Edits to a nanobody against an ArnR1-like winged helix-turn-helix protein

The target is an ArnR1-like winged helix-turn-helix domain-containing protein from a Nitrososphaerota archaeon: MENMIKNSLIFGNKTGTNKKFKPSLEVLVRLARVLIENQSVLKTHLHIASRVKWSSFACYLTWLTENRIVQCNGLDETYALTKNGRNAFTFLLKFNDIVRTSEHYLCA

The starting nanobody, numbered sequentially along its chain: QVQLVESGGGLVQPGGRLRLSCAASGFTFRLYAAQWYRQSPGTERELVAAISPAGDFTDYGDSVKGRFTISRDNAKTTVYLEMNSLKPEDTATYYCSAFPVSTRYWGRGTQVTVSS

In silico complex, binder last:
């Protein structure tokens, strides 16, 4: 898969992913909620949940896969969290919930 | 029973227009995202357009962006695909799909043929 990694880099430069990819935490939280709540999730459902354009979503999906956060069932294009991904996203959602609750009550 | 029924396909000349409809029944339509897919013989199904349950987020395949518009009417439980500036490359069977998370429902498809 080294050729695929090299081709992905070249492909990214040619397909409008010209800049280094930095995932948005807001998008990751939206994806994490869906992936934690469901055993498997269709690719197109993840796209809709992300609320970003398909081309940007493709970058998120590649990033999630390469960092071993998700794995793909090739038969039906569904995605599920890996063990490491579930740990990471559970941690992310816990902190996001803490932040959201603090904003509700405002700092005295 | 979940049903998705496409209509509005047909034969049209290049540069023409068509409007596809997908009537949904047997489920709470407003809670589901919907998509249009297409497939030509010998190819895999390709996503054409997608729309969120509330209709406030849409996206399109690169080959149809600017020419096709997806919309929905949740009161009529219907998804639409407005197709303009049609090309021979748009010739395919068009399928409506709906799903909440991991279970995909498909219609039977409607044929669109673009030729002179």
């Amino acid at each position: 898969m080294e050729n695929m990694i090299k081709n992905s880099l070249i492909f990214g430069n040619k397909t409008g992913t010209n800049k280094k990819f930095k995932p948005s935490l807001e998008v990751l939280v939206r994806l994490a909620r869906v992936l934690i709540e469901n055993q498997s999730v269709l690719k197109t459902h993840l796209h809709i949940a992300s609320r970003v354009k398909w081309s940007s979503f493709a970058c998120y999906l590649t990033w999630l896969t390469e960092n071993r956060i998700v794995q793909c069932n090739g038969l039906d294009e569904t995605y599920a969290l890996t063990k490491n991904g579930r740990n990471a996203f559970t941690f992310l959602l816990k902190f996001n919930d803490i932040v959201r609750t603090s904003e509700h009550y405002l700092c005295a | 029973q979940v049903q998705l029924v496409e209509s509005g396909g047909g034969l049209v000349q290049p540069g023409g227009r068509l409007r596809l409809s997908c009537a949904a029944s047997g489920f709470t339509f407003r809670l589901y995202a919907a998509q249009w897919y297409r497939q030509s013989p010998g190819t895999e199904r390709e996503l054409v357009a997608a729309i969120s349950p509330a209709g406030d987020f849409t996206d399109y395949g690169d080959s149809v962006k600017g020419r096709f518009t997806i919309s929905r009417d949740n009161a009529k439980t219907t998804v639409y695909l407005e197709m303009n500036s049609l090309k021979p490359e748009d010739t395919a069977t068009y399928y409506c799909s709906a799903f909440p998370v991991s279970t995909r429902y498909w219609g039977r498809g409607t044929q669109v043929t673009v030729s002179s």

Every structure and outcome here is a computed prediction, and none is measured in a lab.

Round 1 makes F99→T, S102→T and R104→Q in the binder's CDR3. F99 rests against target L42, T44 and H45, while S102 grazes target S40 and L42, and R104 grazes L42 and T44. Computed binding goes up, and this design becomes the incumbent. T99 gives up L42 but hydrogen-bonds to T44, which may help, though the three edits cannot be separated here.

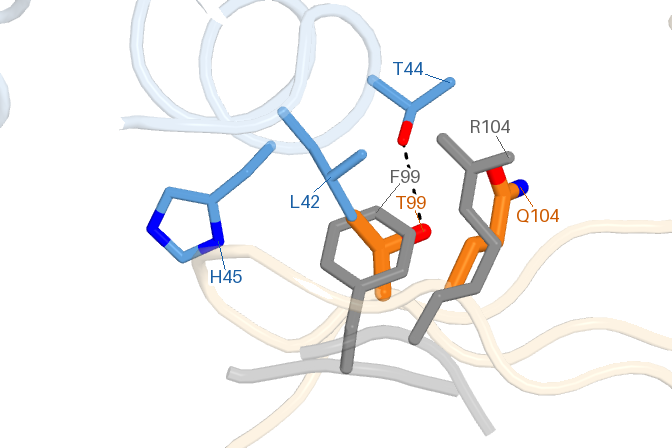
F99→T and R104→Q, with old side chains gray, new ones orange, and target L42, T44 and H45 blue. Only one of the repeated predictions is pictured each time, with dashes for its possible hydrogen bonds; the text goes by what most predictions agree on, which may be fewer bonds.

Round 2 tries T99→S, removing a methyl group from a residue that contacts target T44 and H45. Predicted affinity is higher, and S99 is kept. Serine retains the T44 hydrogen bond and adds one from its backbone to H45, while binder Q104 gains one to T44. The smaller residue may let the loop settle differently.

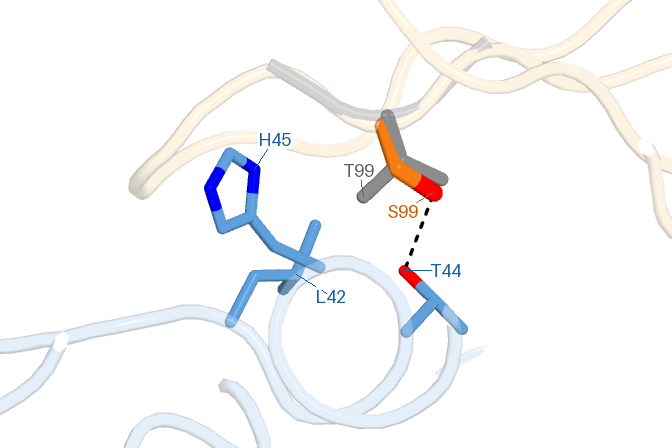
T99→S near target L42, T44 and H45, with the old binder laid onto the new pose.

Round 3 pairs D59→M with S99→T. D59, in CDR2, hydrogen-bonds to target H47 and the W54 backbone and lies against K53; S99 bonds to target T44 and H45. Computed binding goes down sharply. No reliable pose emerges, plausibly because methionine cannot replace aspartate's hydrogen bonds and threonine undoes the previous gain.

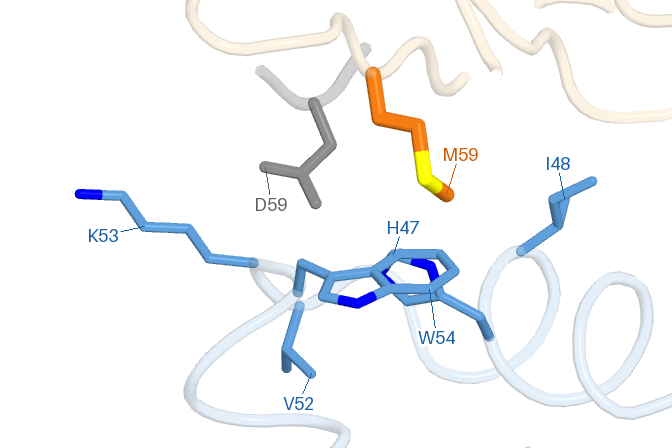
D59→M beside target H47, K53 and W54.

Round 4 combines S52→T, S99→N and T102→A. S52 brushes target I48 and R51, S99 bonds to target T44 and H45, and T102 skims target S40, L42 and T78. Predicted affinity is much lower. T52 now meets I48 and N99 adds a bond to the T44 backbone, but binder P100 loses its backbone bond to H45, and binder K65 nears the like-charged target K53. Those costs may outweigh the gains.

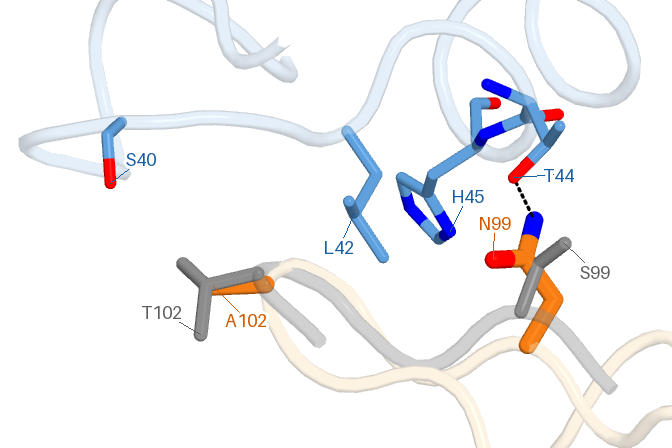
S99→N and T102→A with target S40, L42, T44 and H45.

Round 5 makes F57→L, D59→E and T102→I. F57 lies across target I48, R51 and V52, D59 bonds to target H47 and W54, and T102 makes only light contact. The set is predicted to be severely damaging. The binder cannot be placed with confidence, perhaps because CDR2 loses a ring and its carboxylate moves farther out.

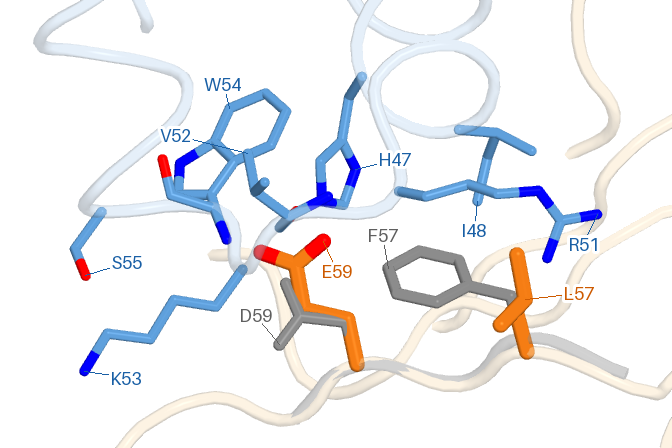
D59→E and F57→L laid onto the earlier pose, near target H47, I48, R51, V52, K53 and W54.

Round 6 restores the starting residue with Q104→R. The glutamine sits against target L42 and T44 and hydrogen-bonds to T44. Computed binding goes down steeply. Arginine still touches T44 but makes no bond, and binder P100 loses its bond to target H45. The shorter, neutral amide seems the better partner for T44.

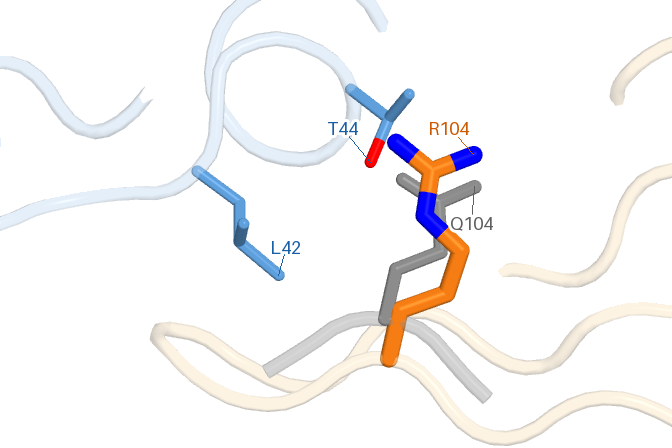
Q104→R next to target L42 and T44.

Round 7 tries F57→L and T102→I with D59 intact. F57 covers target I48, R51 and V52, and T102 skims target S40, L42 and T78. Predicted affinity is far lower, with no dependable pose. This pair is therefore disruptive even without D59→E, and the lost ring is the likelier cause given its broader contacts.

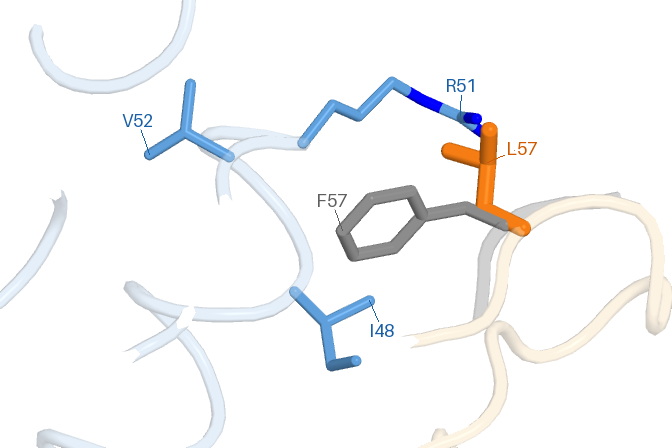
F57→L laid onto the earlier pose, with target I48, R51 and V52.

Round 8 enlarges two residues through A33→M and V101→L. A33, in CDR1, touches target I48. V101 rests on target N38 and V41 and makes a backbone-to-backbone hydrogen bond with L42. The pair is predicted to be very damaging. The pose becomes uncertain, and crowding at either site is a possible reason.

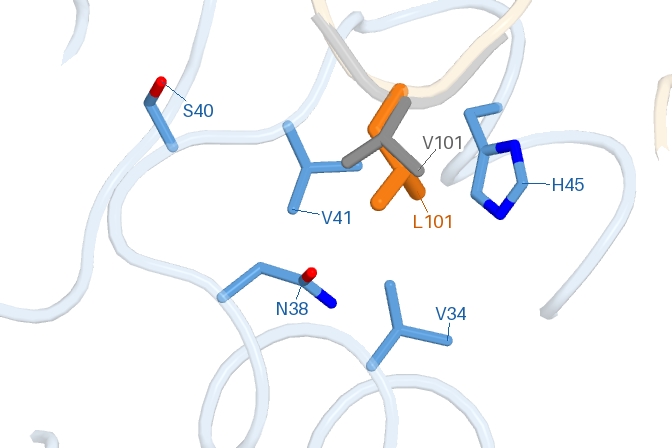
V101→L among target N38, S40, V41 and H45.

Round 9 brings S52→R, at a residue brushing target I48 and R51, and V101→S, at one contacting target N38, V41 and L42. Computed binding goes far down, and no convincing complex is modelled. The new arginine may repel R51, while serine offers less nonpolar surface than valine.

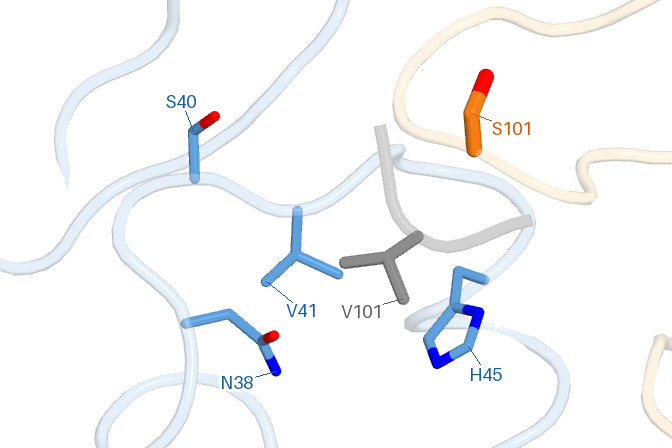
V101→S laid onto the earlier pose, near target N38, S40, V41 and H45.

Round 10 makes A33→H, A50→V and V101→N. A33 touches target I48, A50 grazes target H47 and I48, and V101 contacts target N38, V41 and L42. Predicted affinity is much lower. H33 bonds to target T44 and V50 meets I48, but binder residues 100, 101 and 104 all lose their hydrogen bonds to the target. The added bulk may displace CDR3, or asparagine may anchor it poorly.

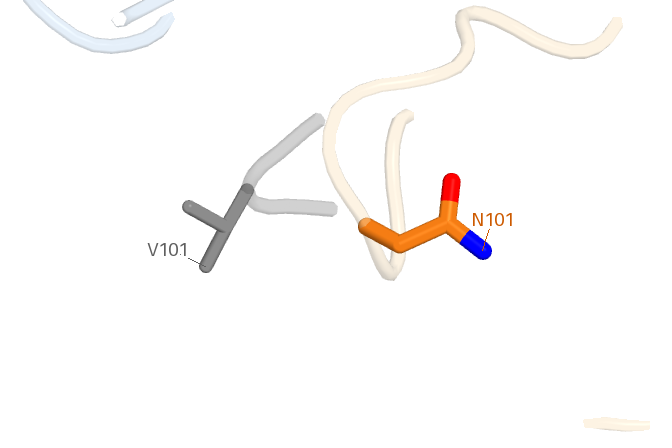
V101→N, with the old binder laid onto the new pose and no target residue close enough to draw.

Round 11 changes only F57→V, replacing the ring that spans target I48, R51 and V52. The edit is predicted to be highly damaging, leaving no trustworthy pose. Valine is hydrophobic too, so this patch probably needs phenylalanine's reach or flat face.

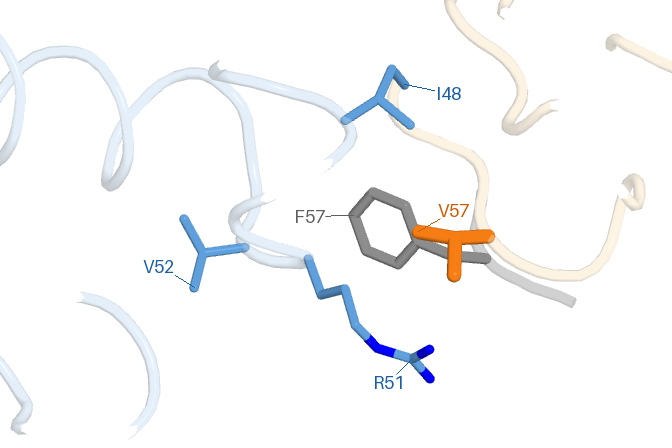
F57→V facing target I48, R51 and V52.

Round 12 pairs S52→D with V101→P. S52 lightly touches target I48 and R51, and V101 contacts target N38, V41 and L42. Computed binding goes down. D52 forms a salt bridge with R51, but binder D56 loses its own, so there is probably little net gain. P101 keeps the L42 backbone bond, while binder P100 loses its bond to target H45.

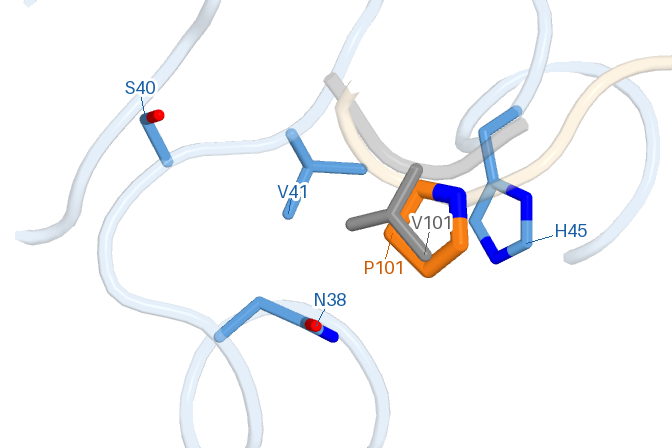
V101→P with target N38, S40, V41 and H45.

Round 13 combines F57→E, S99→L and T103→V. F57 covers target I48, R51 and V52, S99 bonds to target T44 and H45, and T103 just reaches target L42. Predicted affinity is far lower, and the placement is unreliable. A charge against nonpolar I48 and V52 is one plausible cause.

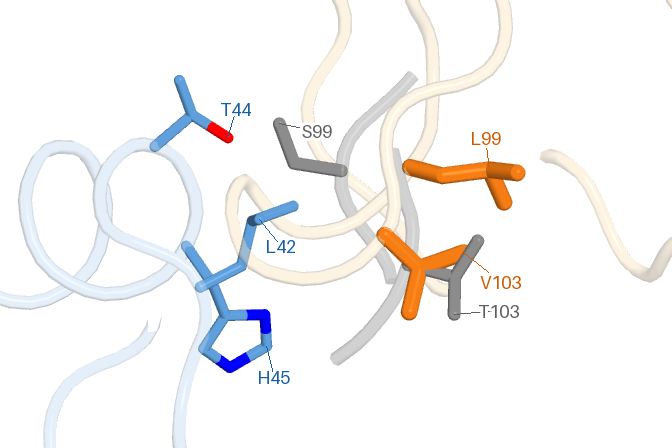
S99→L and T103→V laid onto the earlier pose, by target L42, T44 and H45.

Round 14 tests V101→I, lengthening the side chain that rests on target N38 and V41. The edit is predicted to be tolerated, with no clear gain, so the incumbent keeps valine. Isoleucine preserves those contacts and the backbone bond to target L42 and also reaches H45, suggesting room for an extra carbon.

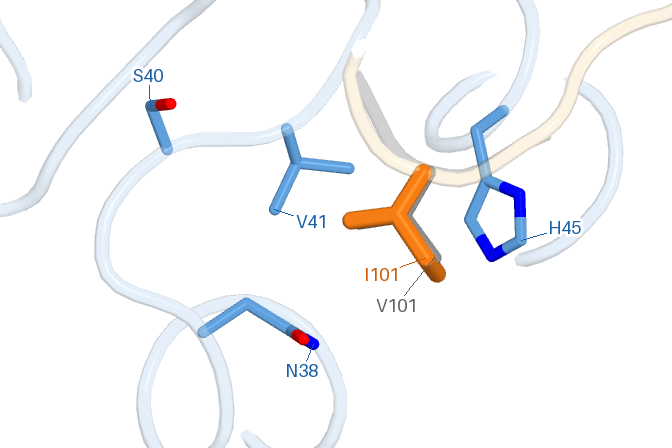
V101→I alongside target N38, S40, V41 and H45.

Round 15 makes S99→V and P100→Y. S99 hydrogen-bonds to target T44, and both old residues bond to target H45 through their backbones. The pair is predicted to be strongly advantageous and is carried into the new incumbent. V99 trades hydrogen bonds for packing against target L42, T44 and H45, and Y100 lies against H45. Binder V101 loses target V41 but now supplies a backbone bond to H45, and binder T102 settles onto target S40. Fuller packing around H45 may explain the gain, though neither edit is tested alone.

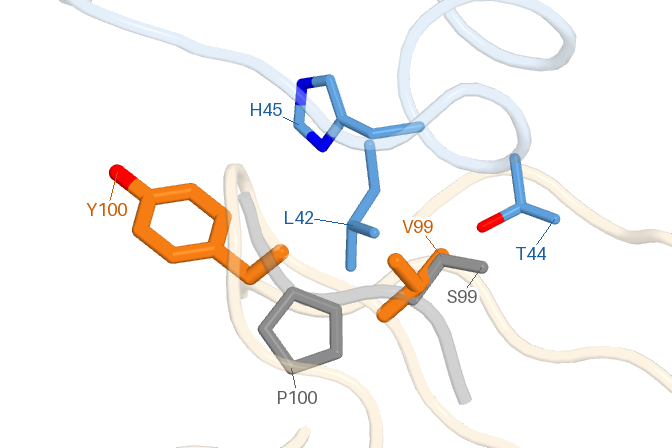
S99→V and P100→Y with target L42, T44 and H45.

Round 16 uses T102→A to trim the residue lying on target S40. Computed binding is about the same, and T102 stays. Alanine only grazes target S40 and L42, so threonine's contact appears to contribute little.

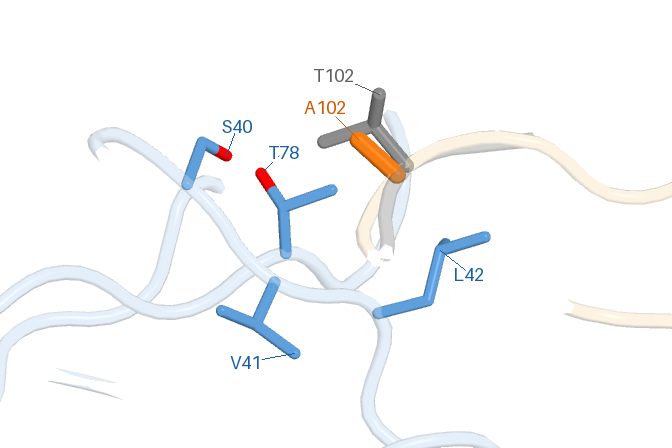
T102→A near target S40, V41, L42 and T78.

Round 17 makes Q35→N, D59→F and V101→N. Q35 skims target T44 and I48, D59 bonds to target H47 and W54, and V101 contacts target N38, L42 and H45. Predicted affinity is much lower, with no well-defined pose. Losing aspartate's hydrogen bonds or making position 101 polar could each be responsible.

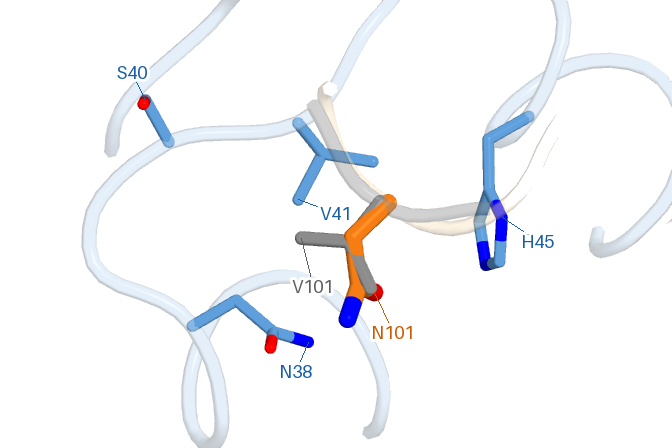
V101→N laid onto the earlier pose, among target N38, S40, V41 and H45.

Round 18 tries A33→E, F57→L and D59→P. A33 touches target I48, F57 spans target I48, R51 and V52, and D59 engages target H47, K53 and W54. Computed binding goes down heavily, and the pose is unresolved. A charge beside I48, the missing ring and proline's backbone constraint may all contribute.

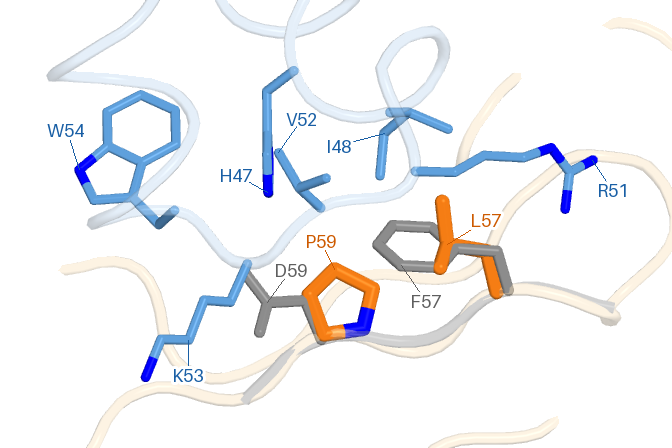
D59→P and F57→L laid onto the earlier pose, with target H47, I48, R51, V52, K53 and W54.

Round 19 combines Q35→M, S52→L and V101→Y. Q35 brushes target T44 and I48, S52 brushes target I48 and R51, and V101 contacts target N38, L42 and H45. The set is predicted to be severely damaging. No reliable complex results, possibly because the larger side chains do not fit.

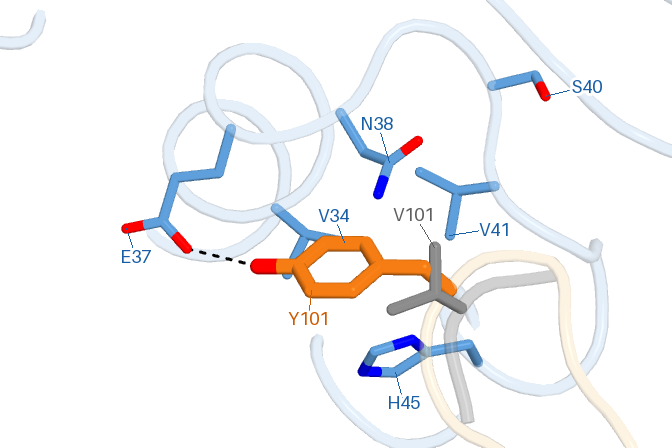
V101→Y surrounded by target V34, E37, N38, S40, V41 and H45.

The best design is the incumbent from round 15, with predicted affinity much higher than at the start and a confidently modelled interface. It carries F99→V, P100→Y, S102→T and R104→Q: QVQLVESGGGLVQPGGRLRLSCAASGFTFRLYAAQWYRQSPGTERELVAAISPAGDFTDYGDSVKGRFTISRDNAKTTVYLEMNSLKPEDTATYYCSAVYVTTQYWGRGTQVTVSS

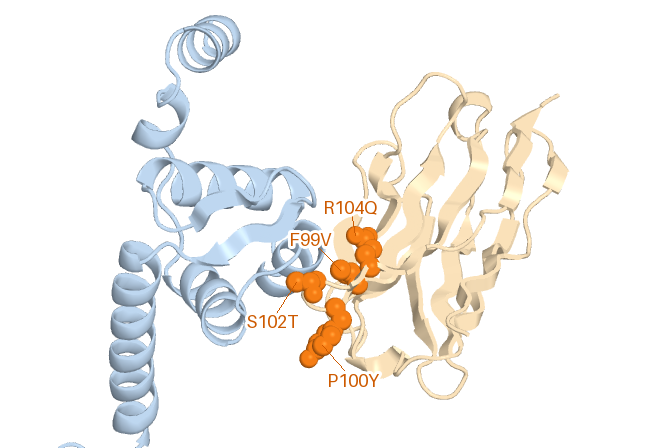
The final complex, with the target pale blue, the binder pale orange and side chains that differ from the start as orange spheres.

The predictions favor a binder that holds this target through both CDR2 and CDR3. In CDR2, they favor aromatic F57 across target I48, R51 and V52, and D59 hydrogen-bonding to target H47 and the W54 backbone. Binder D56 pairs with target R51, and the small A33 and A50 sit against I48. In CDR3, they favor compact V99 together with aromatic Y100 around target H45, valine or isoleucine at 101 with its backbone bonded to target L42, and Q104 bonded to target T44. Position 102 accepts threonine or alanine.

The clearest edits to avoid are F57→V and Q104→R, each predicted to be very damaging alone. Replacing D59, enlarging A33 or S52, and putting a polar or much larger residue at 101 also accompany lower computed binding, but only in combination with other edits, so their individual costs are less certain.